Editing a minibinder against a Dabb family protein

The binder covers a patch of a Dabb family protein from Actinomycetes that takes in a helical stretch, the strand that follows it and a loop from early in the chain. The helical stretch offers phenylalanine, threonine, glycine and proline, with charged and polar side chains around them.

The target sequence is: MIAHLVAFTFKPEVTDEQISGLTAALTALGAELPSVKAYLAGPNLHLRPQGADYGVLAVVEDQAGLDAYLDSPQHKQAFTDYLGPMTQSRSAVQIPFSADVFAALTG

The starting design, a minibinder of 88 residues, is: SELEKAEKLRDETWAKLAKKFKKMMKKAEKIVEKAKKAGLSEEEVEKIKKKQSKILNKFFDYMMRVHDFLIEVVQELEEEEEAEEANQ

A model of the two together, with the target as the first chain:
């Protein structure tokens, strides 16, 4: 399995309302897309003074699952309507994620 | 300032491309609907859907590359302004 992790830093003018709208859109697509096995999206809790503004975790089976998520109309819509206008910068990483680890976390 | 001009270019470019992309999505939907109304088979409609999806994905990839480039330009100008402020 693959953990696709993205950290976003937002423009200074981005509001809590925009962040709430983005989170609702991402949560909906994470629940809808069968290629997505687990999903989290939300603002940084700021428990430390450094770091990004927002995080996304998408767990997919393989490369084909990742492509299905990234190329989905829902994901393109979220970028077009929210992430494009809001993002100052982003950083993405894909990490190997074993089925045994996934079962232990979700069990 | 050069930073403010670059930020404006980044935001306006995204807005223009996003508007065009939304129109392209609506056009793709109409093409598929016309094919269904013309009585094309499910296989033929699926072929048209795949062609439209490839067109939309190619343009969206272009949008992302342009946006990422302009984000990088803004970041470079931010670093230059920070360096200049530190030297004052």

On the target, the helical part of the site runs from D71 to P85, the strand carries Q88, S89 and R90, and the loop carries K11 and E13. The binder meets them with two helices. Every structure here is computed, and every verdict on binding comes from a prediction about the interface, not from a measurement. Each variant is made from the best design so far and compared with it.

Q: Does R65A raise, lower or preserve binding to the target?

A: It is predicted to preserve it. Position 65, on the binder's second helix, makes no lasting contact with the target as either arginine or alanine, so removing the long, charged side chain apparently costs the interface nothing. The edit is not kept.

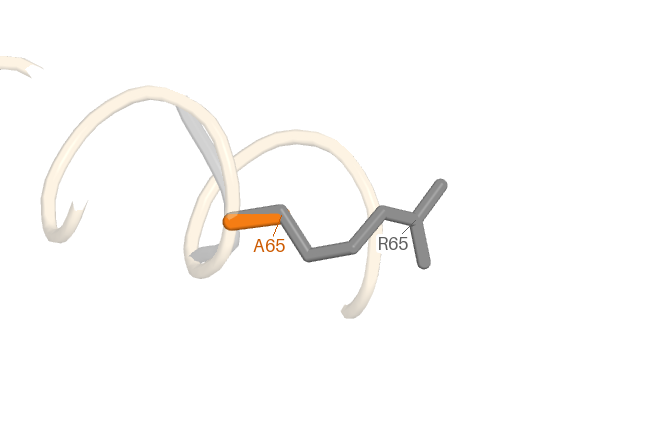
R65A is shown with the old side chain in gray and the new one in orange; target residues, blue in the close-ups, are too distant to appear here. The close-ups each come from a single predicted structure, whose polar contacts are dashed; a bond that most other predictions lack is treated as absent in the text.

Q: What is the predicted consequence of S53Q for target engagement?

A: Probably no change. Glutamine reaches farther than serine, but neither finds a steady partner on the target from this spot on the second helix. The starting design remains the best design so far.

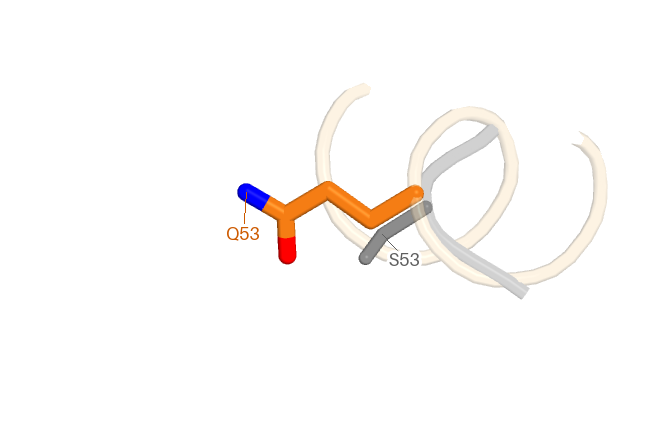
S53Q is shown with no target residue near enough to draw.

Q: Does binding get worse or better with V74S/E78N?

A: Worse, by prediction. On the binder's second helix, V74 grazes target Q88 and E78 hydrogen-bonds to it. Neither S74 nor N78 keeps its contact. Asparagine may be too short to span the gap, though the cost of the two edits cannot be separated. Both are dropped.

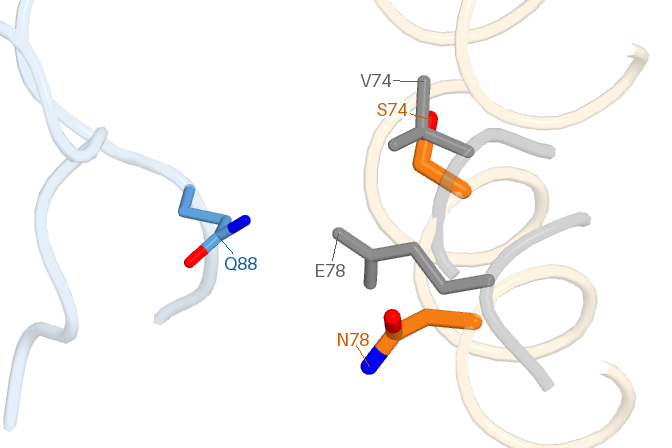
V74S and E78N are shown with target Q88.

Q: Will K22R raise, lower or preserve binding?

A: It raises predicted binding. Like the lysine, this arginine on the first helix rests against target T80 and forms a salt bridge with target D81. The new contacts belong to binder W14, which now lies against target F79 and hydrogen-bonds to the backbone of T80. Arginine's broad guanidinium group may hold the helix in a way that seats the tryptophan better. K22R is carried forward.

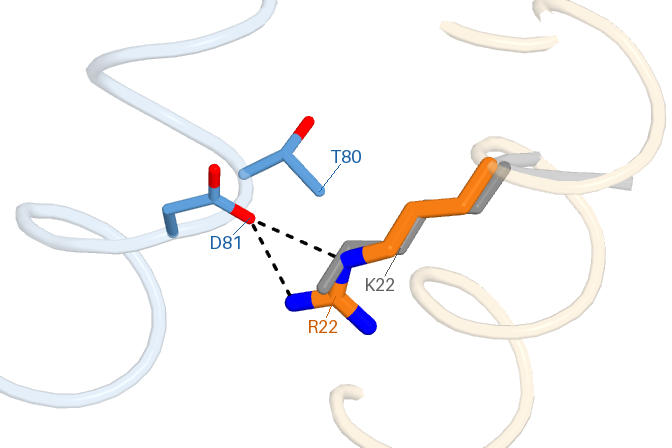
K22R is shown with target T80 and D81.

Q: What should A18L/F60M do to target engagement?

A: Much weaker engagement is expected. Beforehand, A18 on the first helix just reaches target T80, and F60 on the second lies against target K76 and F79. The variant cannot be placed reliably on the target, so its contacts are unknown. Leucine might crowd a tight space, or flexible methionine might replace a flat ring poorly. Neither edit is kept.

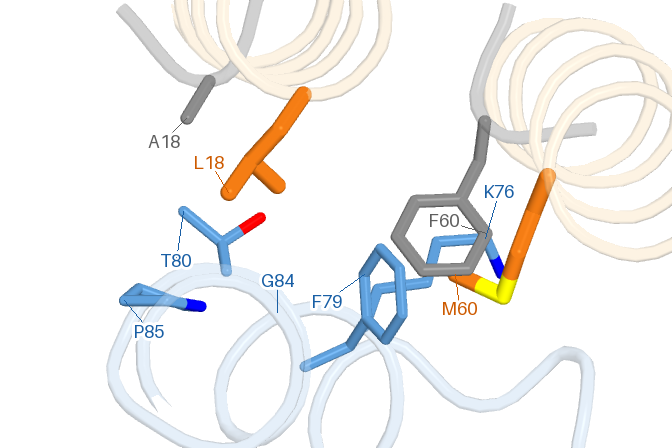
A18L and F60M are shown with target K76, F79, T80, G84 and P85.

Q: Can you tell me whether binding gets worse or better with W14Q/Q75T?

A: Far worse, the prediction says. Binder W14 spreads over target F79, T80, G84 and P85, whereas Q75 on the second helix only brushes target Q88 and S89. No dependable arrangement emerges for the variant. Losing the large indole ring is the likelier cause, but this pair does not isolate it. Both edits are discarded.

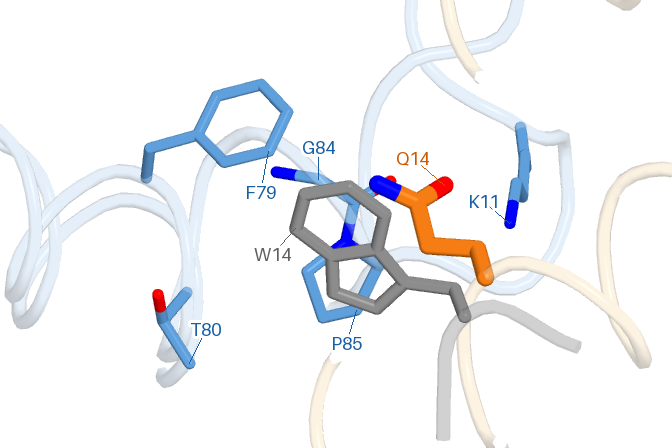
W14Q is shown with target K11, F79, T80, G84 and P85.

Q: Does E42K/E78R raise, lower or preserve binding?

A: It raises computed binding. Both edits are on the second helix, where position 42 has no steady target partner before or after. R78 keeps the hydrogen bond that glutamate makes to target Q88 and also settles against that residue. Arginine's extra reach plausibly helps, although the charge reversal at 42 could contribute too. Both edits join K22R in the best design so far.

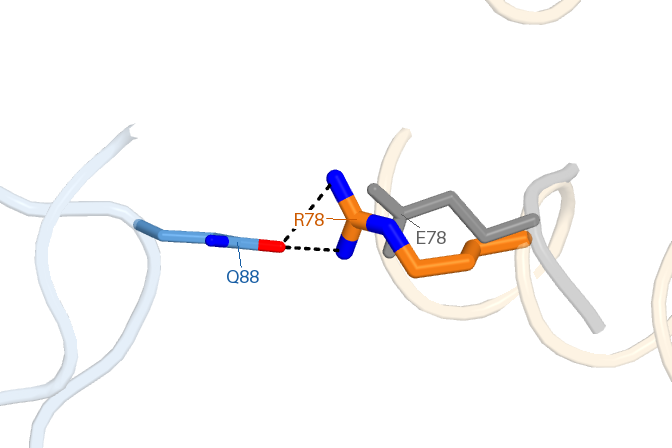
E78R is shown with target Q88.

Q: What consequence is predicted for W14Y?

A: Probably much weaker engagement. Tyrosine still covers target G84 and P85 and hydrogen-bonds to the backbone of target F79 and T80, while binder H67 gains contact with G84. What disappears is tryptophan's close packing against F79 and T80. This suggests that the breadth of the double ring matters, and that hydrogen bonds do not make up for it. W14 stays.

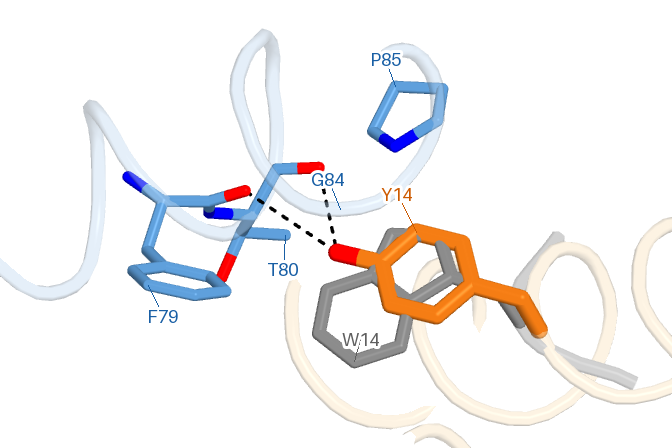
W14Y is shown with target F79, T80, G84 and P85.

Q: Is binding worse or better with R22T?

A: Far worse, as modelled. Threonine makes only slight contact with target T80, and the salt bridge to target D81 is gone. Binder W14 also loses both its packing and its backbone hydrogen bond with T80. A long, positive side chain at 22 therefore seems to do two jobs, pairing with the aspartate and supporting the tryptophan two turns along the helix. R22 stays.

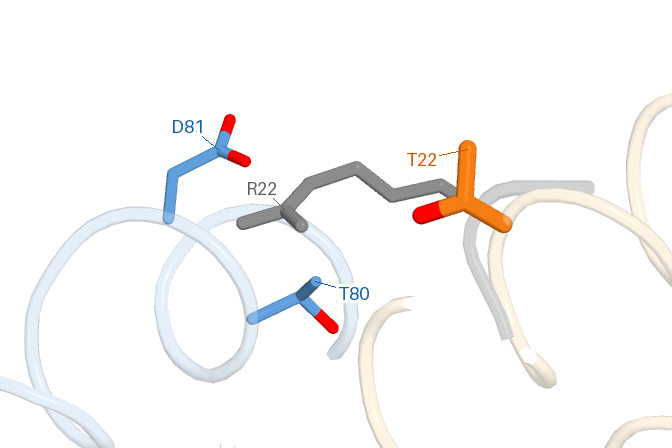
R22T is shown with target T80 and D81.

Q: Would N57Y/M63S raise, lower or preserve binding?

A: It lowers predicted binding sharply. On the second helix, N57 hydrogen-bonds to target K76 and M63 lightly touches target T80. The variant's placement is too uncertain to yield new contacts. A bulky tyrosine may not fit where asparagine does, or serine may remove nonpolar support between the binder's helices. The pair is set aside.

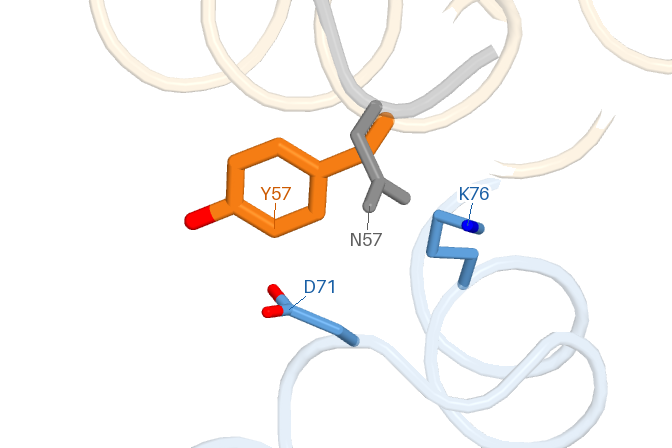
N57Y is shown with target D71 and K76, with the variant laid onto the earlier design's pose.

Q: How is L56D/E80A expected to affect target engagement?

A: Stronger engagement is predicted, though the contacts do not explain it. On the second helix, position 56 only grazes target K76 as either leucine or aspartate, and binder position 80 has no regular target contact in either form. A negative charge near that lysine could be favorable, but neither edit is tested alone. Both are carried forward, alongside K22R, E42K and E78R.

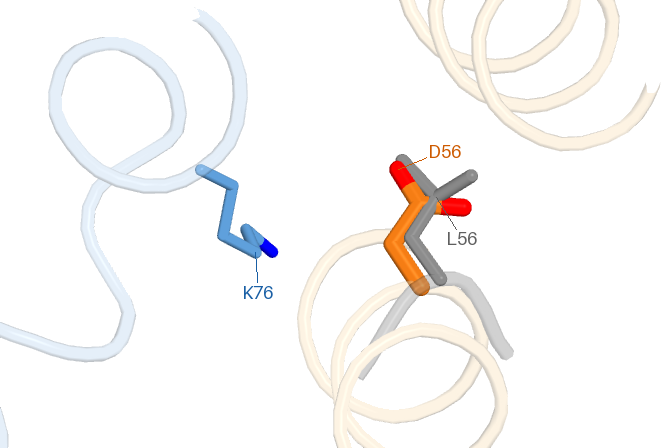
L56D is shown with target K76.

Q: Does the F21I variant bind worse or better?

A: Far worse, according to the prediction. F21, on the first helix, lies against target K76 and T80, while isoleucine keeps just a glancing contact with T80. The binder shifts on the target, its W14 losing the hydrogen bond to the T80 backbone and its R22 the salt bridge to target D81. The phenyl ring appears to brace the interface in a way that a shorter, branched side chain cannot. F21 stays.

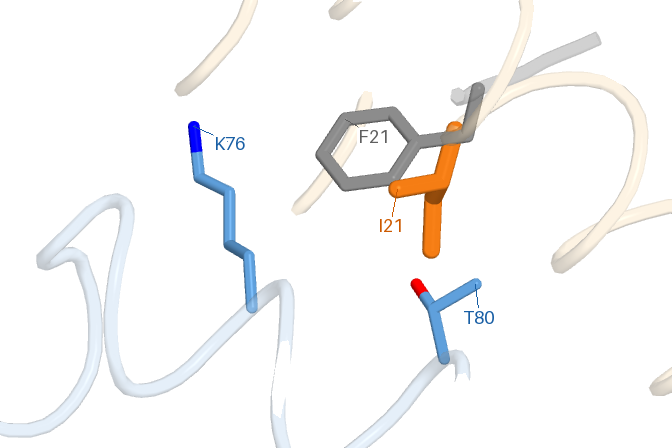
F21I is shown with target K76 and T80.

Q: Is binding raised, lowered or preserved by R22S/M25N?

A: Predicted binding is lowered. Both first-helix positions lose touch with the target: 22 gives up T80 and the D81 salt bridge, and 25 its faint contact with Q77. Binder W14 again loses its backbone hydrogen bond, although binder I71 gains contact with target S89. This fits a need for length and positive charge at 22, but the part played by M25N is unknown. Neither edit is kept.

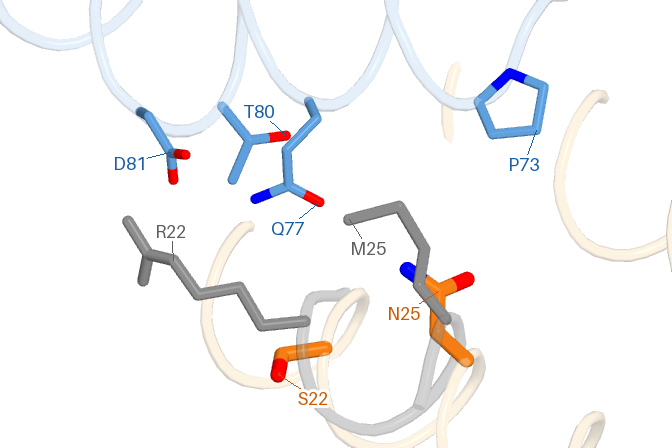
R22S and M25N are shown with target P73, Q77, T80 and D81.

Q: What does R10Y/D11W mean for target engagement?

A: Much weaker engagement is predicted. On the first helix, R10 leans on target K11 despite their like charges, and D11 forms a salt bridge with that lysine while sitting near the negative target E13. Y10 has no steady contact, and W11 touches the lysine without pairing its charge. Binder W14 also lets go of target T80, while binder H67 picks up target F79 and R90. The losses seem to outweigh any relief from repulsion, and both edits are dropped.

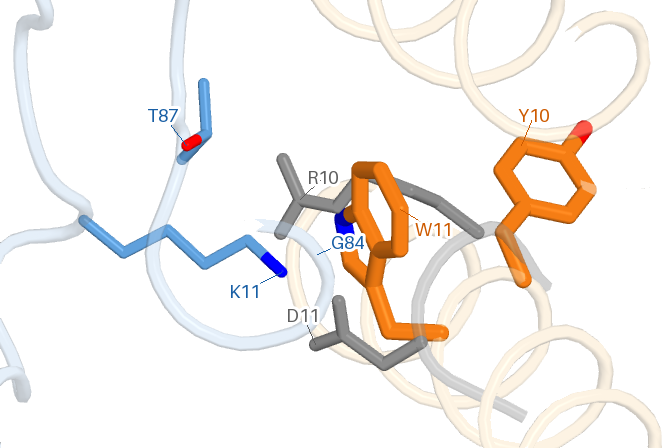
R10Y and D11W are shown with target K11, G84 and T87.

Q: Can you tell me whether W14Y/I71Q makes binding worse or better?

A: Far worse, as computed. Y14 keeps target G84, P85 and the hydrogen bond to the T80 backbone, but again lacks the packing against F79 and T80. On the second helix, position 71 trades light contact with target T87, Q88 and S89 for target K11. Nearby pairings rearrange: binder D11 loses its salt bridge to K11, and binder R10 gains one to target E13. W14Y alone is already very costly, and I71Q does not rescue it. The pair is not kept.

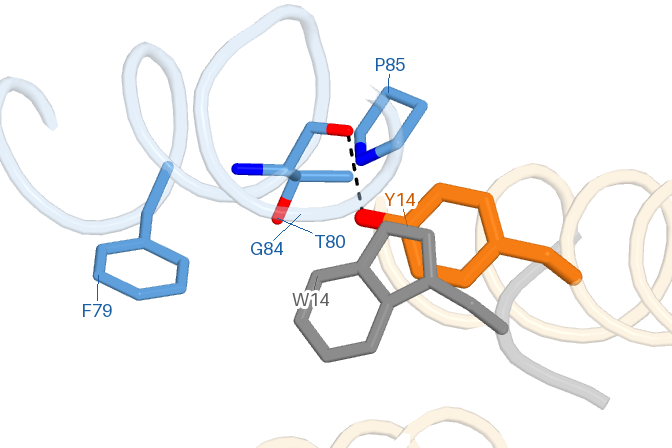
W14Y is shown with target F79, T80, G84 and P85.

Q: Does W14I/R22Y raise, lower or preserve binding?

A: It greatly lowers predicted binding. The edits remove both the ring that covers target F79, T80, G84 and P85 and the charge that pairs with target D81. No trustworthy bound arrangement results, so the new contacts cannot be described. Earlier single edits suggest that either loss could hurt. Neither edit is kept.

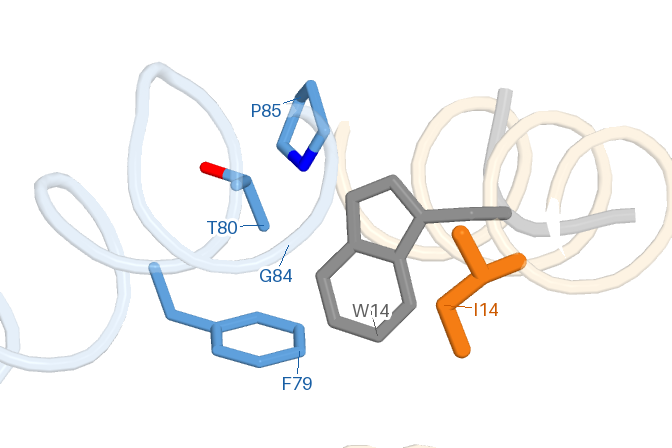
W14I is shown with target F79, T80, G84 and P85.

The best design overall carries K22R/E42K/L56D/E78R/E80A. It is predicted to bind far better than the start, and its interface is modelled with confidence.

Its sequence is: SELEKAEKLRDETWAKLAKKFRKMMKKAEKIVEKAKKAGLSKEEVEKIKKKQSKIDNKFFDYMMRVHDFLIEVVQELREAEEAEEANQ

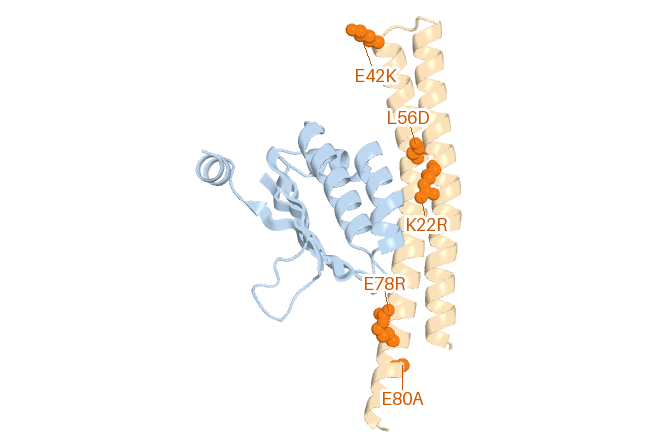
The whole final complex is shown with the target in pale blue, the binder in pale orange and the side chains that differ from the start as orange spheres.

For this target, the predictions favor three first-helix side chains gathered around target T80: tryptophan at 14 to cover the surface from F79 to P85, phenylalanine at 21 against K76 and T80, and arginine at 22 to pair with D81. Single edits support each choice. The three seem to work together, since changes at 21 or 22 also alter the tryptophan's contacts.

Evidence for the rest comes from paired edits and is less certain. It favors keeping binder R10 and D11 by target K11, a compact hydrogen-bonding residue at 57 for target K76, an aromatic ring at 60 against target K76 and F79, and a small residue at 18. A long polar side chain at 78 appears to suit target Q88, and an acid at 56 may suit K76. Binder M64, H67 and D68 meet target F79, G84 and R90 respectively, but their importance is untested.

The predictions disfavor smaller side chains at 14 and 21, even aromatic or hydrophobic ones, short uncharged residues at 22, and swapping the charged pair at 10 and 11 for bulky rings.